Designing a minibinder against CheW

The target is the bacterial chemotaxis protein CheW: MEGEMSELIVFTLKGEKFGIEIEKVREISEMVDVTRVPLAPPYVEGITNLRGEIVPIISLRKRFELGEVEGGEVILIEEKGKPVGFVVDKILGIVKVPKEKIKKVPRMMESVIETKYLKGVAQADKEKYIILDTEKIL

The starting design is a helical minibinder of 71 residues: QNIFERLYELMIEEAKKRGELNPEIEKQLYSFLEFFFEIFESHNGDLPDEELEREFDREIPALLEALLKNR

In silico complex, binder last:
Amino acid sequence: MEGEMSELIVFTLKGEKFGIEIEKVREISEMVDVTRVPLAPPYVEGITNLRGEIVPIISLRKRFELGEVEGGEVILIEEKGKPVGFVVDKILGIVKVPKEKIKKVPRMMESVIETKYLKGVAQADKEKYIILDTEKIL
Amino acid sequence: QNIFERLYELMIEEAKKRGELNPEIEKQLYSFLEFFFEIFESHNGDLPDEELEREFDREIPALLEALLKNR
């Protein structure tokens, strides 16, 4: 099955490059206003109403304990039929990577975030994209 | 009865008081609580149901205000 491609929405967190499989992504946007949810973990910025849908907004910087920054951009994903927004530092765009260039995460991989949140690593010529496992983030 | 149903009823009653209840809002409130409990157990541990209900009830007016604002 040579030539099978994976498409990723790629973005940064603390200067590092990450990706989410495009099949998971509904849309991207600028930061939205949120309302805090009582007793929610600190990485939950809150909820927002997007066109009649209640959407939780999660800071990936806070989820991965990478420090805080002001601002950011939102990647709206769908997980198990439900919308969730991830706040990232900056969205870089879409990349296509052959599936054979996507490697499993080594058990002892050094990473800015814990490997349990990772699905794989995509290696392009001079770029490495760490692919997130969105199910594990919640 | 169970804590999920109790919180749901509290949110429904507040929406009724505002004249904002409809089937779509009912669906959205239910989805919100599914999300909440999905993340809640790992973060809050052994919080007694009555305490959770009390904390949640204090915040329900603000939550609904935000959720219904943009409809």

The binder meets the target mainly through its second and third helices. Its Phe32, Phe35 and Leu67 rest on a hydrophobic surface that includes target Val44, Ile47, Ile54 and Pro56, while both helices contact the target loop running from Val37 to Pro41. Binder Glu34 forms a salt bridge with target Lys82.

All structures here are computed, and each mutation's effect is inferred from those predictions rather than measured. Every candidate is built on the parent, the best design so far, and compared with it.

1. With isoleucine 39 to valine and leucine 52 to valine, predicted recognition of the target improves. In helix 2, Val39 keeps target Pro41 but gives up Ala40; in helix 3, Val52 still touches target Leu39, which binder Phe36 now also reaches. Smaller side chains may let this loop settle closer, though neither mutation can be credited alone. Both carry forward.

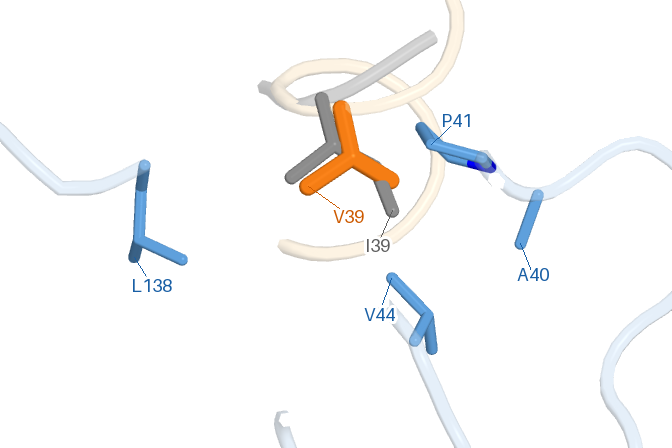
Isoleucine 39 to valine beside target Ala40, Pro41, Val44 and Leu138, with the old side chain gray, the new one orange and target residues blue. Each close-up shows one of several predicted models, with close polar atoms joined by dashes; some don't hold up in repeat predictions, and the text doesn't count them.

2. Changing leucine 68 to serine is predicted to leave the binder about as able to bind. Either side chain, late in helix 3, only grazes target Asn49, so hydrophobic bulk appears dispensable here. The parent stays.

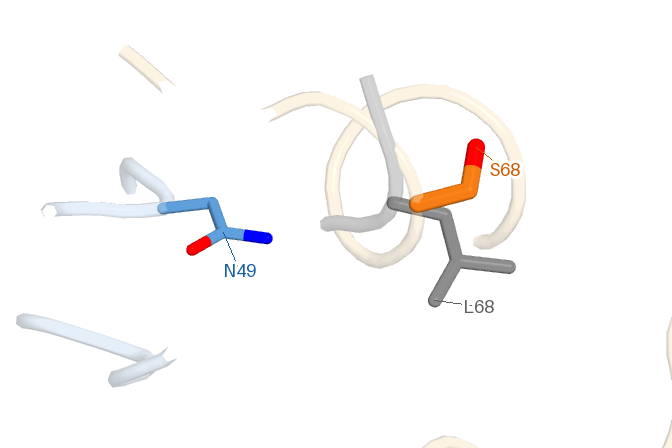
Leucine 68 to serine near target Asn49.

3. Leucine 29 to arginine, with valine 52 to isoleucine, seems to hurt binding in the model. Ile52 still meets target Leu39, but Arg29 loses the leucine's faint contact with target Ile54. Binder Phe32 also lets go of target Val37, Ile47 and Ile54, a plausible cost that cannot be assigned to either mutation.

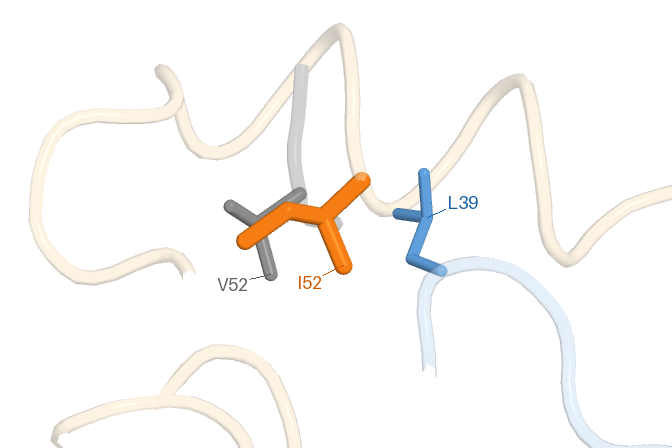
Valine 52 to isoleucine beside target Leu39.

4. In the candidate with glutamine 28 to leucine and glutamate 59 to lysine, predicted recognition is poorer than in the parent. Leu28, in helix 2, touches target Ile54 but cannot make the glutamine's hydrogen bond to its backbone. Lys59, in helix 3, keeps target Pro38 while reversing the charge. Either change could be responsible.

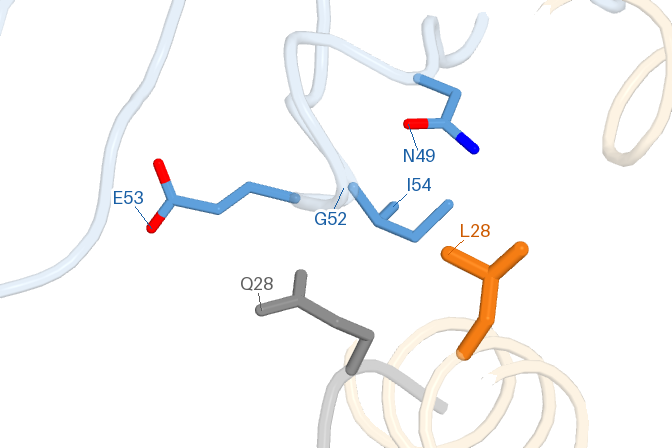
Glutamine 28 to leucine near target Asn49, Gly52, Glu53 and Ile54.

5. Mutating glutamate 55 to histidine is expected to leave binding much as it is. Both residues lie against target Leu39 from helix 3, suggesting that this contact needs no negative charge. The mutation is not kept.

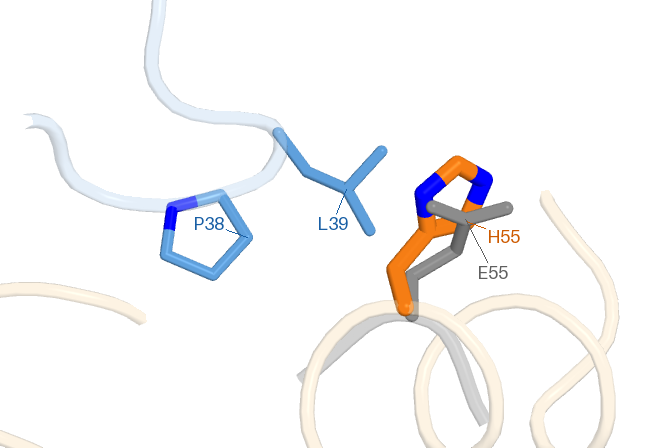
Glutamate 55 to histidine beside target Pro38 and Leu39.

6. Leucine 29 to aspartate is predicted to hurt binding severely. The leucine only brushes target Ile54, yet with aspartate the model cannot place the binder with confidence. Perhaps the leucine supports helix 2 within the binder's own fold, which would fit the poor showing of both candidates with a charge here.

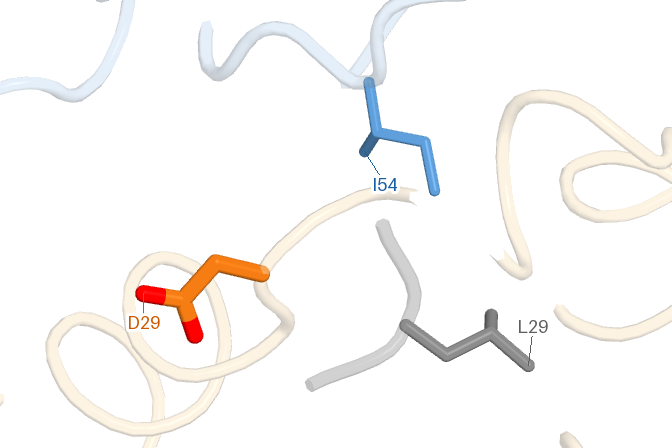
Leucine 29 to aspartate near target Ile54, with the candidate laid onto the parent's pose.

7. With phenylalanine 35 to arginine and lysine 69 to leucine, computed recognition falls below the parent's. The helix 2 ring covers target Val44, Pro56 and Ile58; arginine keeps only Pro56 of these, reaching instead to Lys82 and the Pro83 backbone. Leu69 loses a faint contact with target Asn49. Uncovering the hydrophobic patch is a likely cost, although the mutations are not separated.

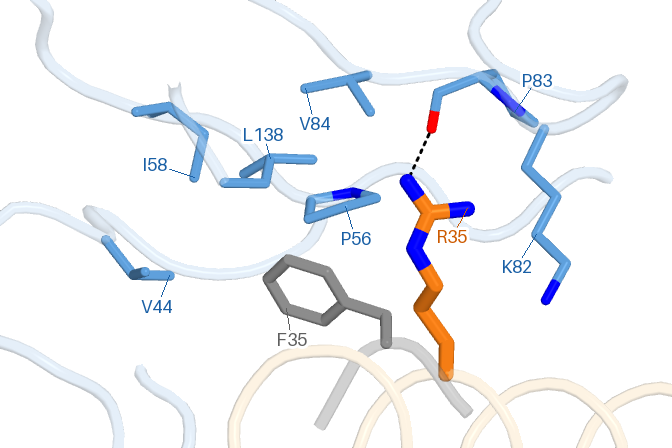
Phenylalanine 35 to arginine among target Val44, Pro56, Ile58, Lys82, Pro83, Val84 and Leu138.

8. Changing arginine 71 to asparagine is predicted to make the binder better able to bind. The terminal arginine has no stable contact, whereas Asn71 hydrogen-bonds to target Thr48 and pairs backbone to backbone with Asn49. Binder Asn70 gives up its own bond to Asn49, but the tail now appears better anchored on this strand. This becomes the parent.

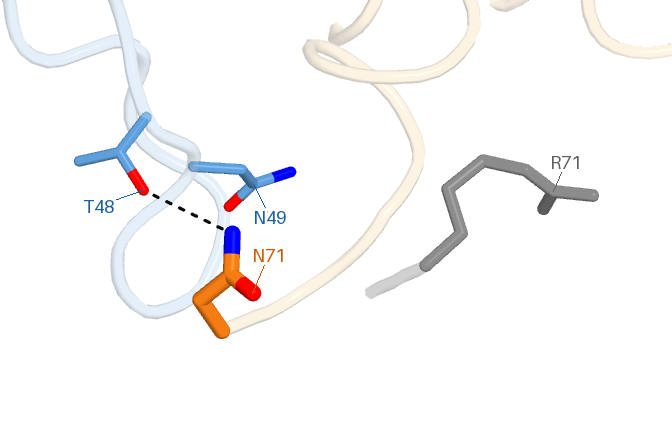
Arginine 71 to asparagine beside target Thr48 and Asn49, with the old binder laid onto the new pose.

9. Leucine 67 to phenylalanine seems to weaken modelled binding. From helix 3, the leucine touches target Ile47 and Ile54 and makes a backbone hydrogen bond to Asn49; phenylalanine keeps only Ile54. Binder Gln28 also loses its hold on that residue, suggesting that the ring is too bulky and displaces its neighbours.

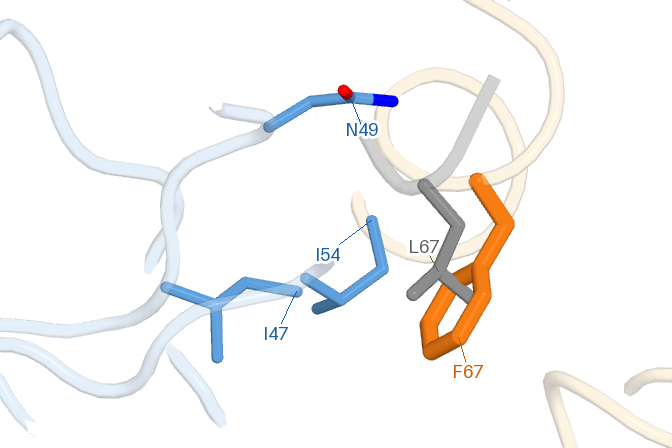
Leucine 67 to phenylalanine near target Ile47, Asn49 and Ile54.

10. In the leucine 63 to valine candidate, predicted recognition is poorer. The leucine sits against target Val37 and Pro38, while valine merely skims the nearby surface, and binder Phe36 loses Val37 too. This helix 3 position probably needs leucine's reach.

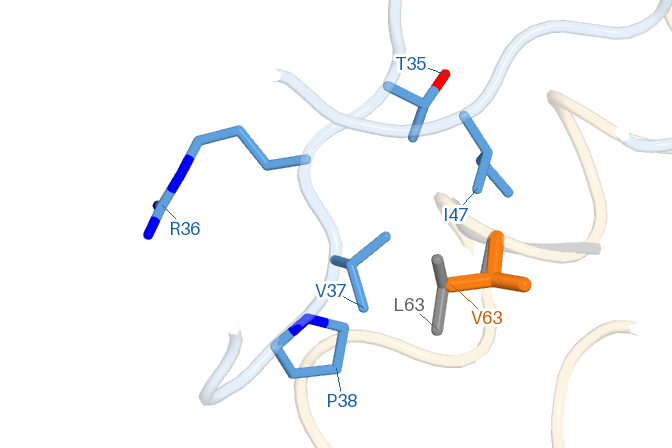
Leucine 63 to valine near target Thr35, Arg36, Val37, Pro38 and Ile47.

11. Mutating leucine 47 to arginine is expected to leave the binder far less able to bind. This loop leucine lightly touches target Leu39, and arginine finds no lasting partner. The binder shifts, losing Gln28's bond to target Ile54 and Glu34's salt bridge to Lys82. The leucine may help organize the binder around the target loop.

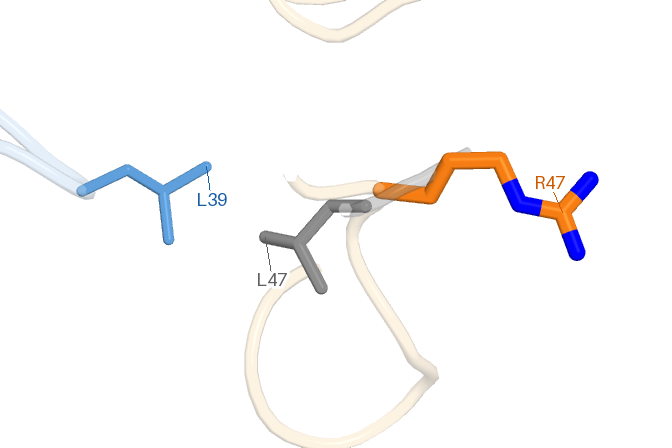
Leucine 47 to arginine near target Leu39.

12. Histidine 43 to tyrosine, with asparagine 71 to glutamine, seems to hurt predicted binding. In helix 2, Tyr43 extends the histidine's contact with target Pro41 across Pro38, Leu39 and Ala40, and bonds to the Pro38 backbone. However, Gln71 loses the bonds to target Thr48 and Asn49, and the pose shifts. Local gains evidently need not improve the whole interface.

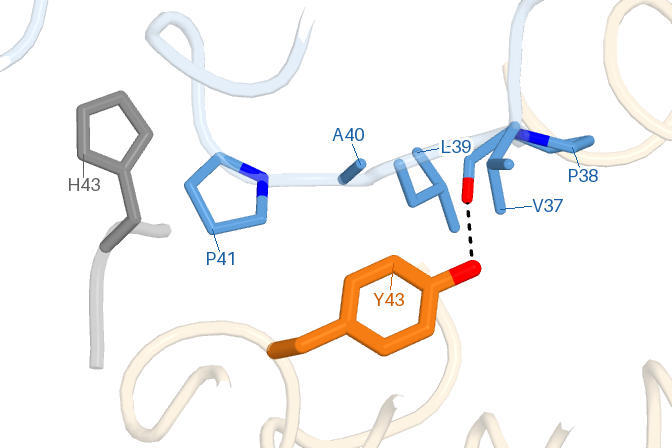
Histidine 43 to tyrosine beside target Val37 through Pro41, with the old binder laid onto the new pose.

13. With glutamine 28 to asparagine, predicted recognition improves on the parent. Asn28 still touches target Ile54 but drops the hydrogen bond to its backbone, while binder Lys69 gains a backbone bond to target Asn49. The shorter amide may simply fit better, and the lost bond alone is therefore unlikely to explain candidate 4. Asn28 carries forward.

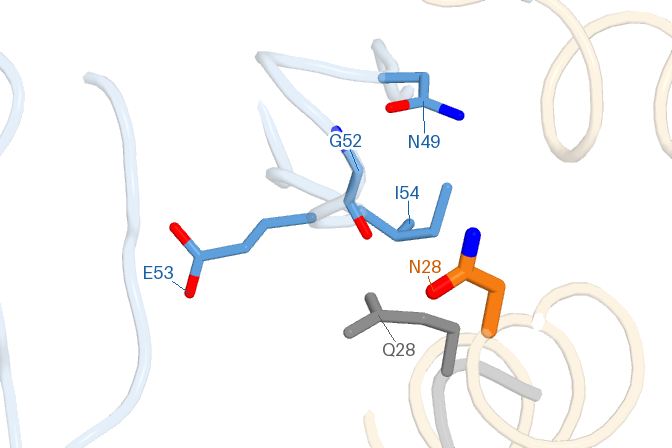
Glutamine 28 to asparagine near target Asn49, Gly52, Glu53 and Ile54.

14. Changing glutamate 65 to aspartate is predicted to leave binding essentially unchanged. Neither acid engages the target from this part of helix 3, and the parent stands.

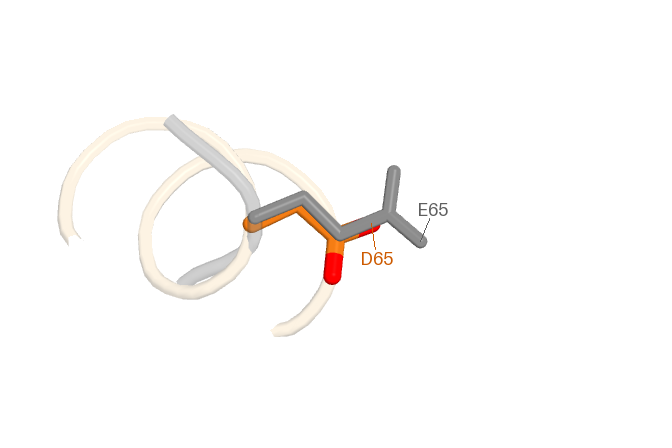
Glutamate 65 to aspartate, with no target residue close enough to draw.

15. Phenylalanine 56 to tyrosine seems to hurt binding in the model. Tyrosine keeps this helix 3 position's contact with target Pro38, bonds to its backbone and adds Leu39. These contacts do not explain the decline, though burying a hydroxyl can cost more than its hydrogen bond returns.

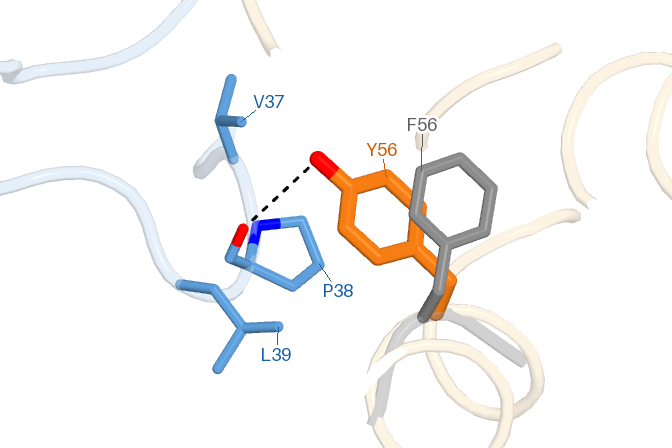
Phenylalanine 56 to tyrosine beside target Val37, Pro38 and Leu39.

16. In the candidate with phenylalanine 35 to arginine and glutamate 55 to arginine, predicted recognition is poorer. Arg55 keeps target Leu39, but Arg35 again abandons target Val44 and Ile58, and a salt bridge from binder Glu38 to target Lys82 does not compensate. Two declines sharing Arg35 cast suspicion on it without isolating it.

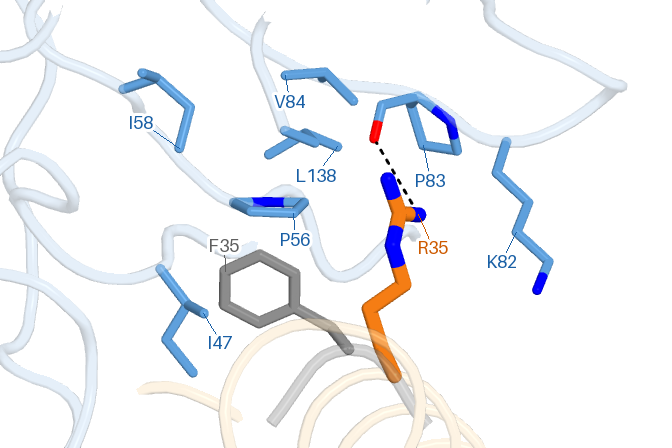
Phenylalanine 35 to arginine among target Ile47, Pro56, Ile58, Lys82, Pro83, Val84 and Leu138.

17. Glutamate 24 to leucine, with asparagine 70 to serine, is expected to leave the binder about as able to bind. Leu24, in helix 2, rests more firmly on target Gly52. In the tail, Ser70 keeps the bond to the target Arg51 backbone but packs less against that residue. These changes may cancel or simply matter little, and neither is kept.

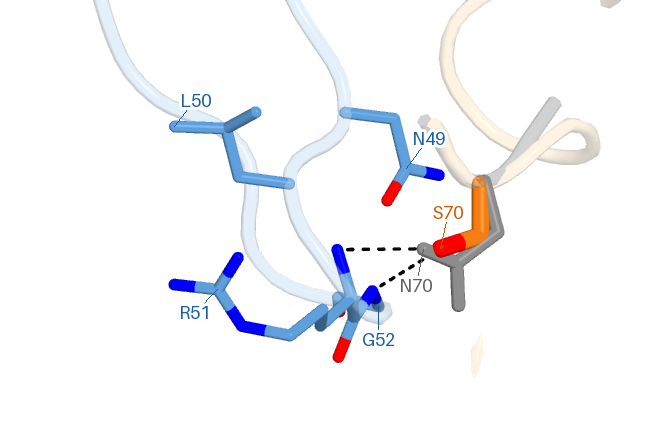
Asparagine 70 to serine near target Asn49, Leu50, Arg51 and Gly52.

18. Methionine 11 to phenylalanine, with aspartate 57 to glutamate, seems to help predicted binding. Neither position, in helices 1 and 3 respectively, holds a target contact before or after, and binder Lys69 loses its bond to target Asn49. The contacts offer no explanation; better internal packing or helix stability is one possibility. Both mutations are kept.

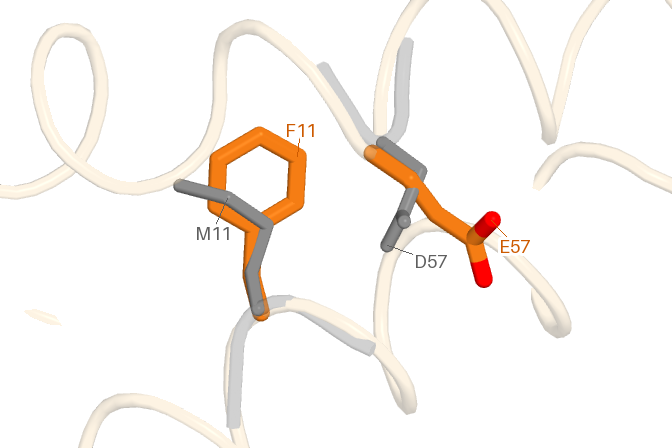
Methionine 11 to phenylalanine and aspartate 57 to glutamate, with no target residue close enough to draw.

The best design is candidate 18, which carries Phe11, Asn28, Val39, Val52, Glu57 and Asn71. Its interface is modelled with confidence, and it is predicted to bind far better than the starting design.

Its sequence is: QNIFERLYELFIEEAKKRGELNPEIEKNLYSFLEFFFEVFESHNGDLPDEEVEREFEREIPALLEALLKNN

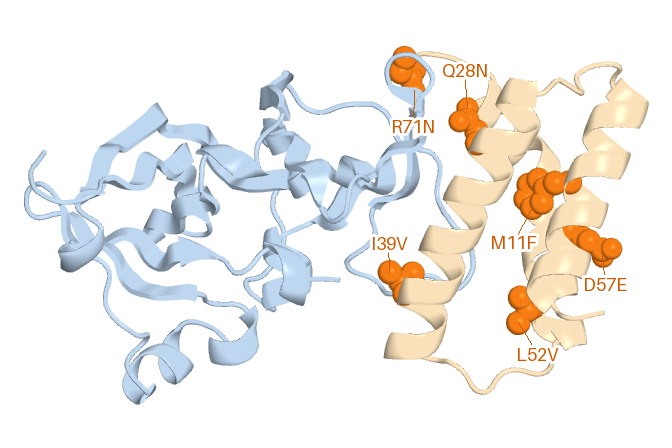
The final complex, with the target pale blue, the binder pale orange and side chains that differ from the start as orange spheres.

For this target, the predictions favor a closely fitted hydrophobic face. Binder Phe32 covers target Val37 and Ile47, Phe35 covers Val44, Pro56 and Ile58, and Leu67 meets Ile54. Around the target's Val37 to Pro41 loop, they favor binder Phe36, Phe56, Leu63 and Leu47, with the compact pair Val39 and Val52. At the edges, short amides do well: binder Asn28, which in the final model bonds to the target Gly52 backbone, and Asn71 against target Thr48 and Asn49. Binder Glu34 retains its salt bridge to target Lys82.

The predictions argue against charge at binder positions 29 and 47, and probably 35, as well as a ring at 67, a shorter side chain at 63 and a hydroxyl at 56. Positions 55, 65 and 68 tolerate the single mutations tried. An added hydrogen bond is no guarantee of improvement, and residues that hardly touch the target can still matter greatly.